Side-chain swaps in a minibinder against a Veronia acetyltransferase

The target is an acetyltransferase from Veronia, and the sequence used may be one domain of the protein. The site spans a helical surface, several strands and the neighbouring loops. All structures and effects on binding described here are computed estimates, not experimental measurements.

Target sequence: MQFVPVDLSRHLSLCLGFRKDAYQLSFGHTEGFDEDITKNWYQAISTHPDVGFYLVMNKGECIGQVEFRNALEDHEGVLFGHINLLYLIPEYRHKGLGEQLQQYALNAFKARGCKKATLRFYWNNTGGKKFYQKHGWRPVGHEGPKGQLMELFLDTWPS

Starting sequence of the 63-residue binder: MRRNFFIVKLESPDGKTRRFLVEFRNGFTLTFNLKIDKGKTDEDDKKYVEKIVLKFGPFFYRR

This is the structural model for those sequences.
């Protein structure tokens, strides 16, 4: 499995397709997915040194996408990483590959001195729920309009 | 509740794009470059950047 930096001049349509499918998994529909907003967001983050934006390759096939923000700082001065997307196409799910995507992001956070990682997901995403609970993610507060904030402390990972 | 970011218009790099800096309370920054379209003002494009950031930005860590 290889993680290849996204090249928007070549990969934009692929990335938008994956993001739309990820939206479908979270909401059960795609009516709220806005392609132009997503495109402009990608253009802003694609060259940022603290952003991870990768295609996941397996034997020459693109099978997924990883997006994260590194070296964020909370109001107490604690460094953390935020995972925006861990995505695999359907045929590569439930085979232990999601753990490799997570490990890639978490390793990047640890390398920058982050103490914790965060992400958001909606509780109605049953596959995501099972995955995050299995790997020790804990909810923080209540689910809001942008989903449930989850937290993982890196000093205990992978313990 | 108060906003977790602010948006500043920067000098255009080529006279054909509007450039905006977005700075978040946690120190994270992004730069947006929007093509100048006929009929769009600086404020129109600033509002569009705000819409993008509200959709995807890392506003919420923990309350």
């Amino acid at each position: 499995m290889q993680f290849v930096p996204v090249d928007l001049s070549r990969h934009l349509s692929l990335c938008l397709g994956f993001r739309k499918d990820a939206y479908q998994l979270s909401f059960g529909h795609t009516e709220g997915f806005d392609e132009d907003i997503t495109k402009n967001w990608y253009q802003a983050i694609s060259t940022h040194p603290d952003v991870g934006f990768y295609l996941v390759m397996n034997k020459g096939e693109c099978i997924g996408q990883v997006e994260f923000r590194n070296a964020l700082e909370d109001h107490e001065g604690v460094l953390f990483g935020h995972i925006n997307l861990l995505y695999l196409i359907p045929e590569y799910r439930h085979k232990g590959l999601g753990e490799q995507l997570q490990q890639y992001a978490l390793n990047a956070f640890k390398a920058r001195g982050c103490k914790k990682a965060t992400l958001r997901f909606y509780w109605n995403n049953t596959g995501g729920k099972k995955f995050y609970q299995k790997h020790g993610w804990r909810p923080v507060g209540h689910e809001g309009p942008k989903g449930q904030l989850m937290e993982l402390f890196l000093d205990t990972w992978p313990s | 509740m108060r906003r977790n970011f602010f948006i500043v218009k920067l000098e255009s790099p080529d006279g054909k794009t509007r450039r905006f800096l977005v700075e978040f309370r946690n120190g994270f920054t992004l730069t947006f470059n929007l093509k100048i379209d006929k009929g769009k003002t600086d404020e129109d494009d600033k509002k569009y950047v705000e819409k993008i950031v509200l959709k995807f930005g890392p506003f919420f860590y923990r309350r």

The binder approaches with its third strand, its helix and the loop that follows. Each candidate is made from, and compared with, the best design so far, called the working design. Swapped residues belong to the binder, and the residues they contact belong to the target.

The first candidate carries Thr31Val, in the third strand, where threonine only grazes the target's Ala44. In silico, its affinity is on par with the starting design, which is retained. Valine grazes Ala44 too, suggesting that the threonine hydroxyl contributes little.

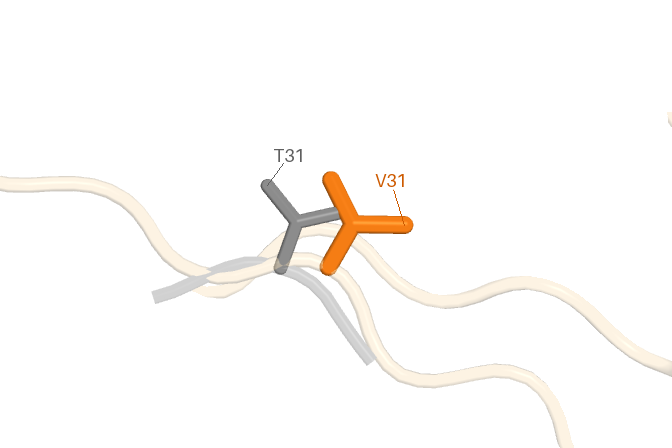
Thr31Val, with no target residue near enough to draw; close-ups show old side chains in gray, new ones in orange and target residues in blue. Each close-up shows one of several predicted models, with close polar atoms joined by dashes; some don't hold up in repeat predictions, and the text doesn't count them.

Ile52Phe and Phe56Gln together alter the binder's helix. Ile52 packs against the target's Ile37, Asn40 and Trp41, and Phe56 against Ile37, Thr38 and Trp41. This candidate is predicted to bind far worse and is dropped. It has no reliable pose. A bulky ring at 52 could crowd the patch, and a polar amide at 56 could cover it poorly, but the two effects cannot be separated.

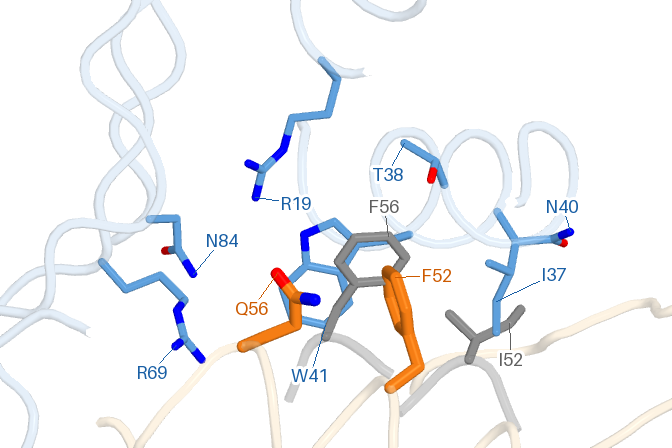
Ile52Phe and Phe56Gln, with target residues including Ile37, Thr38, Asn40 and Trp41.

Tyr48Asp replaces a helix residue that lies against the target's Ile37 and hydrogen bonds to Asn40. The predicted result is poorer binding, and the swap is discarded. The binder cannot be placed with confidence. Aspartate probably fails to cover Ile37, and it may also be repelled by the target's nearby Asp36.

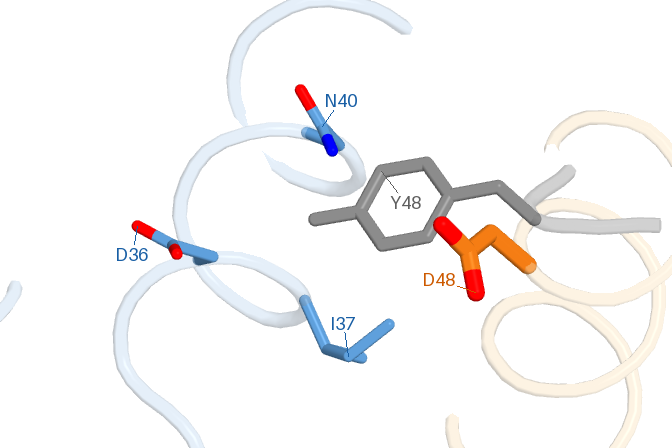
Tyr48Asp, with target Asp36, Ile37 and Asn40.

Pro58Gln and Tyr61Ala lie in the loop after the helix. Pro58 brushes the target's Arg69, while Tyr61 has no consistent partner. The computed change in binding is negligible, so neither is kept. Gln58 packs against and hydrogen bonds to the target's Lys146, and Ala61 makes no stable contact. A new hydrogen bond need not bring a net gain, perhaps because it replaces bonds to water.

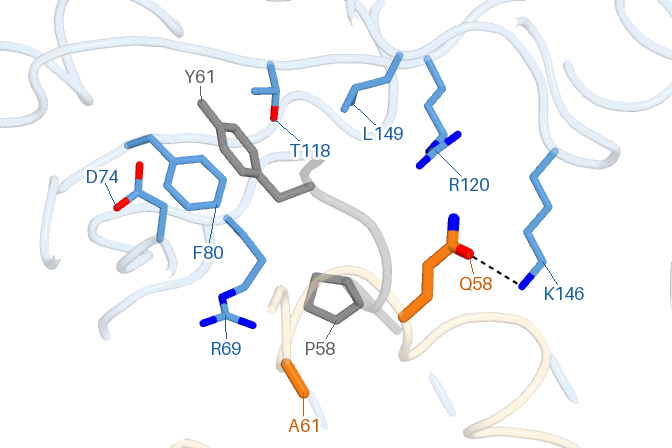
Pro58Gln and Tyr61Ala, with target residues including Arg69, Asp74 and Lys146.

Tyr48Trp with Phe56Leu changes two helix rings, the first contacting the target's Ile37 and Asn40, the second Ile37, Thr38 and Trp41. The pair renders the binder far weaker in prediction and is set aside. No dependable pose emerges. Tryptophan may be too large, leucine may fill too little space, or both; hydrophobic character alone seems insufficient.

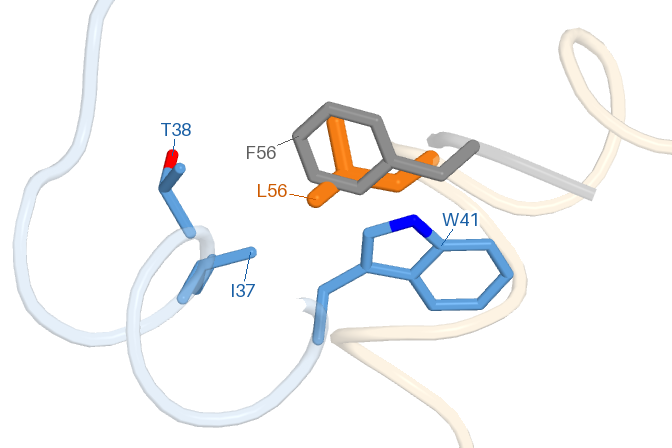
Phe56Leu, with target Ile37, Thr38 and Trp41.

Phe56Tyr adds a hydroxyl to the ring that rests on the target's Ile37, Thr38 and Trp41. Relative to the working design, this candidate is expected to bind better, and it takes over that role. Tyr56 preserves the packing and adds a hydrogen bond to Thr38, while the binder's Phe59 gains contact with Lys146. Tyrosine probably suits the position because it satisfies a polar neighbour without giving up the ring, which both the glutamine and leucine candidates lacked.

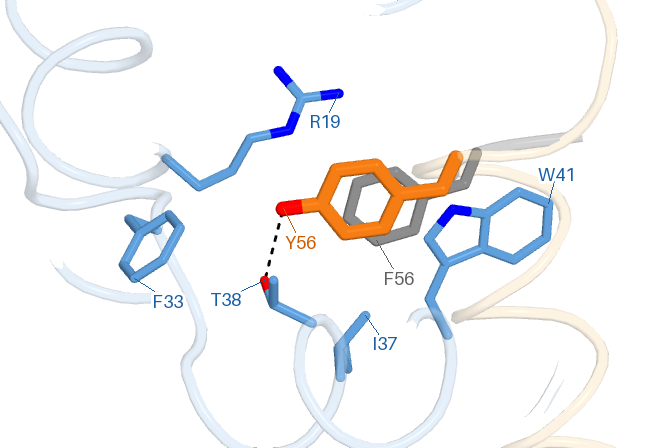
Phe56Tyr, with target Arg19, Phe33, Ile37, Thr38 and Trp41.

Pro58Ile replaces a loop proline that now packs against the target's Arg69. Modelled affinity improves, and the candidate becomes the working design. Ile58 itself only skims Arg69 and His82, but its neighbours rearrange. The binder's Tyr56 gains a backbone hydrogen bond to Asn84, and Phe59 leaves Arg120 and Lys146 for Arg69 and Leu72. The benefit is probably indirect, through the shape of the loop. Removing proline may not suffice, since the glutamine candidate showed no gain.

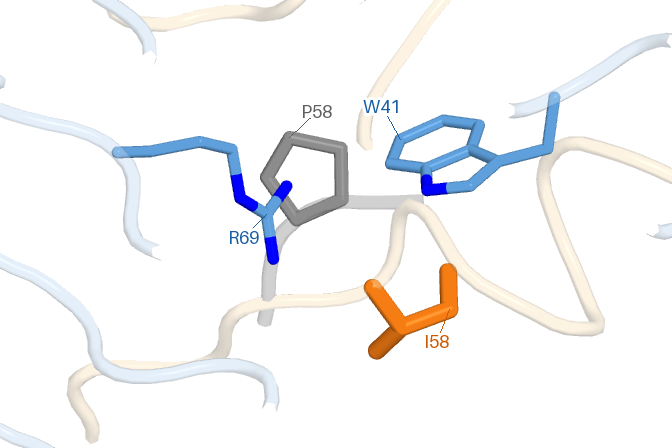
Pro58Ile, with target Trp41 and Arg69.

Leu54Glu changes a helix residue whose backbone hydrogen bonds to the target's Lys146. The prediction is that it binds worse, so leucine stays. Glu54 has no lasting contact, and no salt bridge to the lysine appears. The binder's Ile58 and Phe60 pick up contacts, but Phe28 loses Leu72, and Tyr56 loses Arg19 and Asn84. Leucine may help by supporting the binder's own structure.

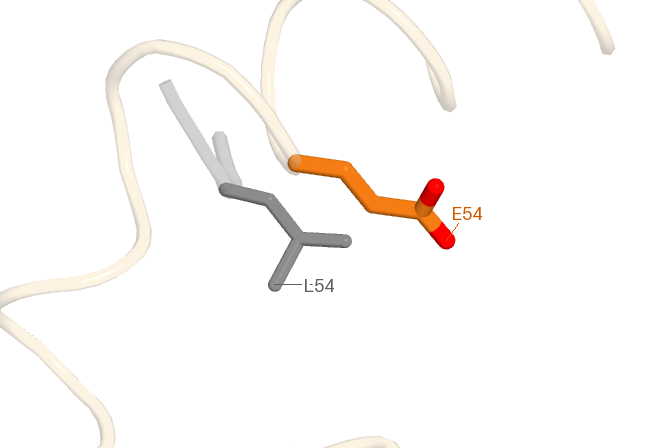
Leu54Glu, with no target residue near enough to draw.

The next candidate combines Phe28Tyr and Ile58Val. Phe28, in the third strand, sits against the target's His48, Val51, Arg69 and Leu72, while Ile58 lightly touches Arg69 and His82. The net prediction is poorer binding, and both swaps are dropped. Tyr28 trades Val51 for Asp50, and Val58 grazes Arg120 and Lys146. The binder's Tyr56–Asn84 bond and Phe59–Leu72 contact, both gained with Pro58Ile, disappear. Either the hydroxyl or the shorter loop side chain could be responsible.

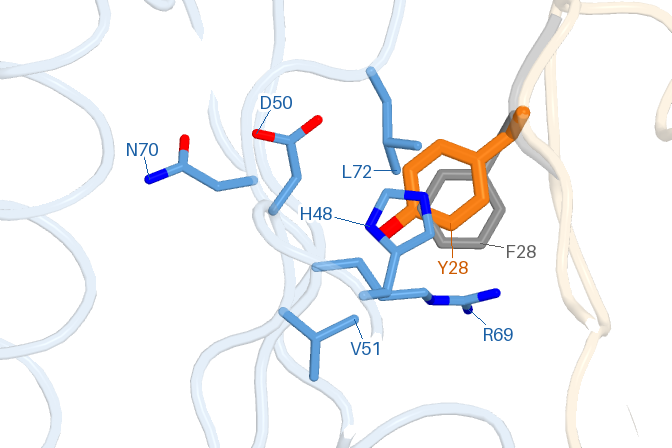
Phe28Tyr, with target residues including His48, Asp50, Val51, Arg69 and Leu72.

Phe28Arg puts a positive charge in place of the ring lying on the target's His48, Val51, Arg69 and Leu72. The computed change is a large decrease in binding, and phenylalanine remains. Arg28 forms a salt bridge with Asp50, hydrogen bonds to the Ala71 backbone and still touches Leu72. However, the pose shifts, costing the binder's Lys55 its packing on Ile37 and Tyr56 its contacts with Arg19 and Asn84. The new polar bonds apparently cannot replace a ring that seats the binder.

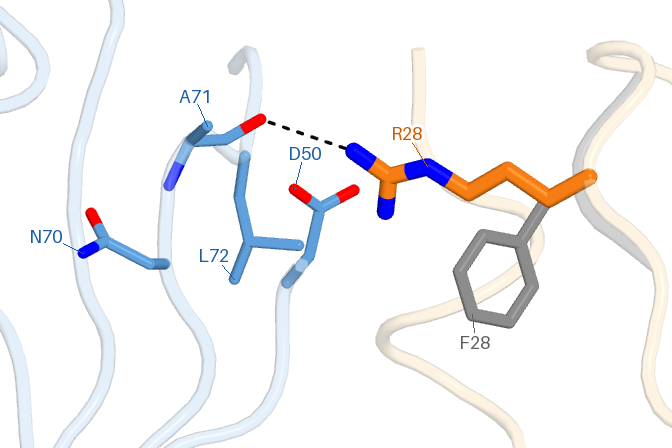
Phe28Arg, with the earlier binder laid onto the new pose beside target Asp50, Asn70, Ala71 and Leu72.

Leu30Ile and Phe59Glu affect strand and loop respectively. Leu30 contacts the target's Trp41 and Ile45, and Phe59 contacts Arg69, Leu72 and Phe80. Together they make the predicted binding much weaker, and neither is carried forward. Ile30 keeps Trp41 but exchanges Ile45 for Ala44. Glu59 touches Leu72 and His82 and hydrogen bonds to Asn84, abandoning Arg69 and Phe80. The binder's Phe28, Thr29 and Ile52 also lose contacts. Placing a charge on a largely nonpolar patch is a plausible cause, though the altered branching at 30 may contribute.

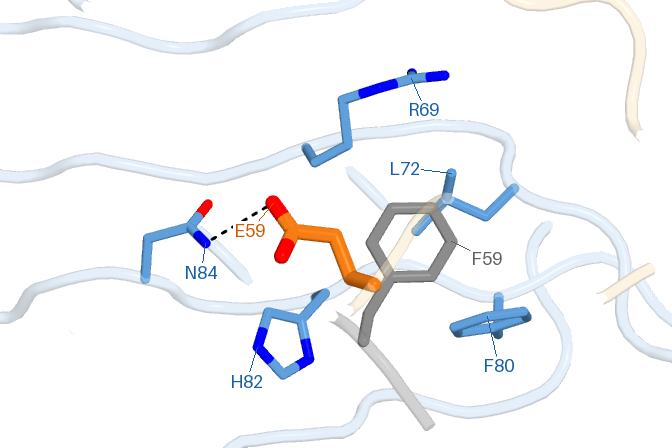
Phe59Glu, with target Arg69, Leu72, Phe80, His82 and Asn84.

Ile52Lys changes the helix residue packed against the target's Ile37, Asn40 and Trp41. Compared with the working design, it is expected to bind far worse and is rejected. The pose becomes uncertain. Lysine would probably bury a charge against Ile37 and Trp41. Taken with the earlier phenylalanine candidate, this suggests a need for a compact nonpolar side chain.

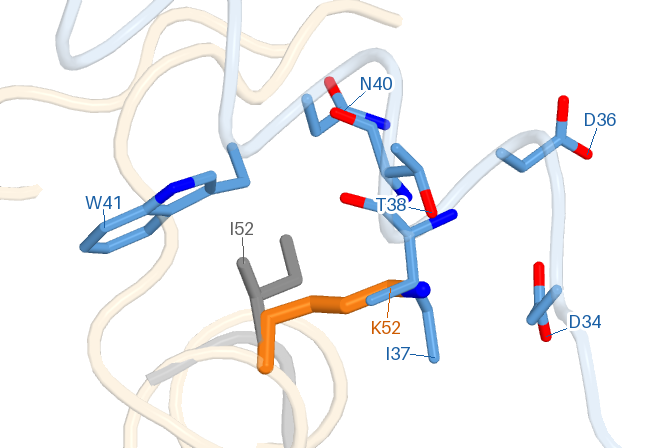
Ile52Lys, laid onto the earlier design's pose, with target residues including Ile37, Asn40 and Trp41.

Tyr48Phe is paired with Phe60Asp. In the working design, Tyr48 packs against the target's Ile37 and hydrogen bonds to its backbone, while Phe60, in the loop, leans on Arg120. In silico, affinity rises, and both swaps enter the working design. Phe48 spreads over Asp36, Ile37 and Asn40, although the binder's Lys51 loses contact with Ile37. Asp60 forms a salt bridge with Arg120 and touches Leu149. Charge pairing at 60 and ring packing at 48 are both reasonable explanations, and neither is tested alone.

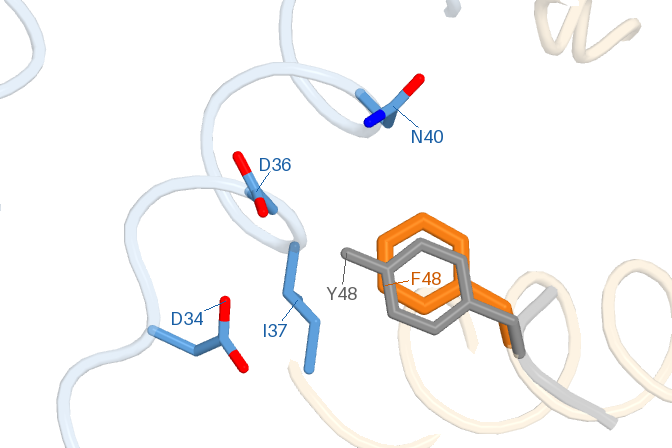
Tyr48Phe, with target Asp34, Asp36, Ile37 and Asn40.

Lys9Gln alters a residue in the first strand that has no regular contact with the target. Binding is predicted to be about the same, and lysine is retained. Gln9 likewise finds no partner, which probably explains the indifference.

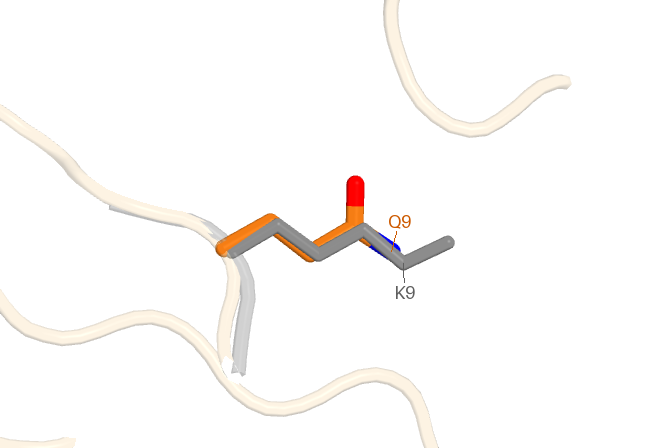
Lys9Gln, with no target residue near enough to draw.

Leu54Glu returns in the updated working design, where the Leu54 backbone still bonds to the target's Lys146. The modelled result is poorer binding, and the swap is not adopted. This time the backbone bond survives, so its loss cannot account for both results. The contacts do not explain the decline.

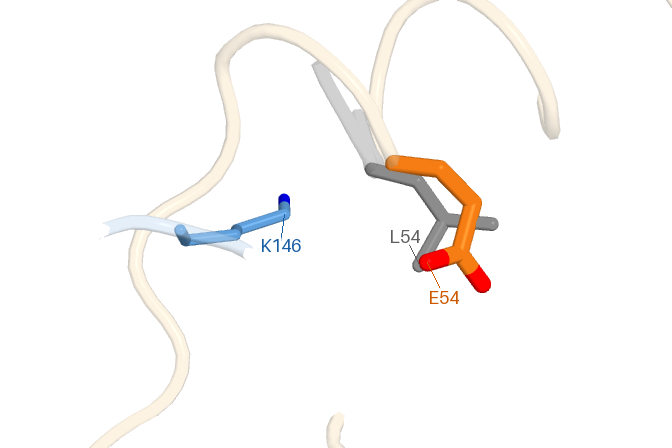
Leu54Glu, with target Lys146.

Tyr61Asp replaces a loop residue that now rests on the target's Asp74. No appreciable change in binding is computed, and tyrosine stays. Asp61 keeps that contact and adds a hydrogen bond to the His75 backbone. The position appears tolerant, consistent with the earlier alanine candidate.

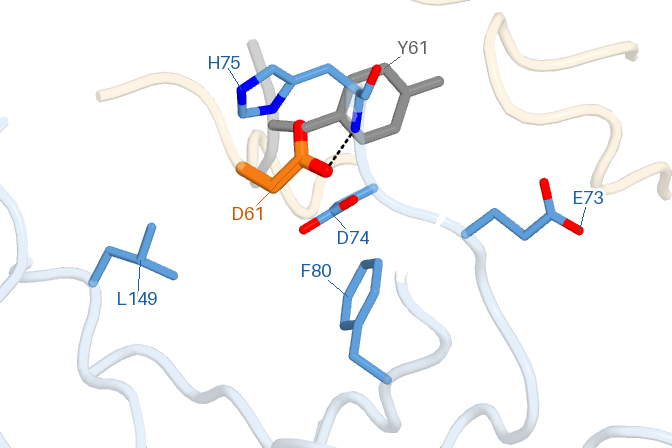
Tyr61Asp, with target residues including Glu73, Asp74 and His75.

Phe24Trp enlarges a ring in the second strand that makes no persistent target contact. It leaves the binder neither stronger nor weaker in prediction and is not kept. Trp24 just reaches the target's Arg69, probably too lightly to matter.

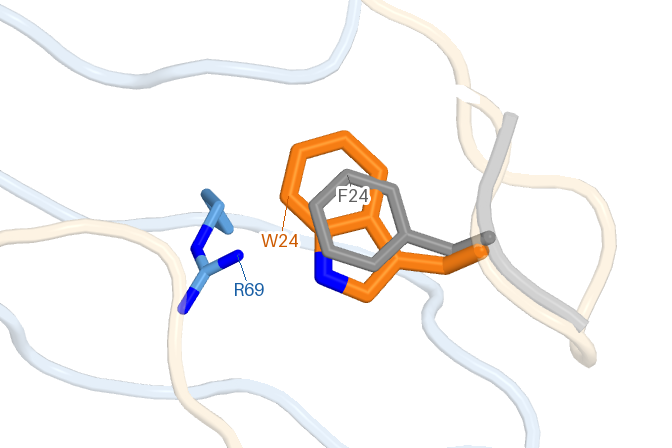
Phe24Trp, with target Arg69.

Another candidate combines Asn26Asp and Phe28Arg. Asn26, in a loop, packs against the target's Glu73 and hydrogen bonds to its backbone, while Phe28 covers His48, Val51, Arg69 and Leu72. Relative to the working design, it is expected to bind far worse and is discarded. Asp26 scarcely meets Glu73, possibly through charge repulsion. Arg28 again bonds to Asp50 and Ala71, while the binder's Tyr56 loses Arg19 and Asn84 and Gly57 loses its backbone bond to Arg69. Phe28Arg alone was already strongly unfavorable, so the share due to Asn26Asp is unknown.

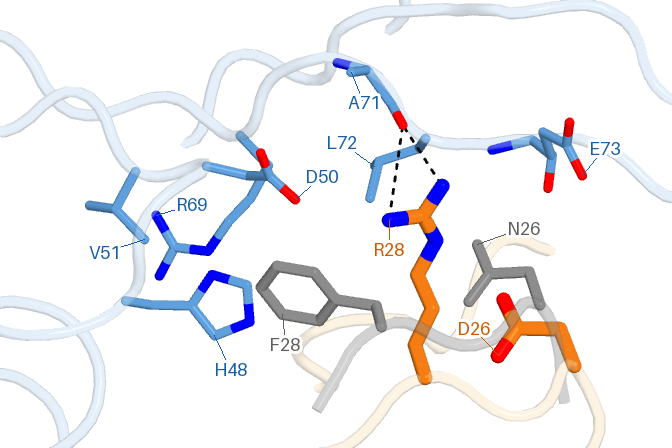
Asn26Asp and Phe28Arg, with target residues including Asp50, Arg69, Leu72 and Glu73.

The best design overall carries Tyr48Phe, Phe56Tyr, Pro58Ile and Phe60Asp. It has a confidently modelled interface and is predicted to bind far better than the starting design.

Final sequence: MRRNFFIVKLESPDGKTRRFLVEFRNGFTLTFNLKIDKGKTDEDDKKFVEKIVLKYGIFDYRR

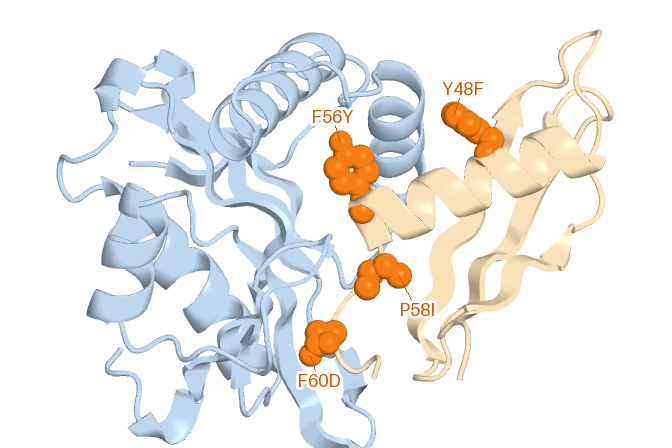
The final complex, with the target in pale blue, the binder in pale orange and side chains that differ from the start as orange spheres.

The predictions favor a binder that covers the target's helical patch around Ile37 and Trp41 with well-fitted nonpolar side chains. These are a six-membered ring at binder position 48, a compact isoleucine at 52, and a tyrosine at 56 that also hydrogen bonds to Thr38, with Leu30 and Phe32 alongside. A second region, around the target's Arg69 and Leu72, favors phenylalanine at binder position 28 and probably at 59. Isoleucine at 58 seems to arrange the loop, leucine is preferred to glutamate at 54, and aspartate at 60 plausibly complements the target's Arg120. Binder positions 9, 24, 31 and 61 tolerate the swaps tried.

The predictions argue against charged residues at binder positions 28, 48 and 52 and, less certainly, against a charge at 59, larger rings at 48 or 52, or loss of the ring at 56. Added polar bonds appear most useful when the surrounding packing stays intact.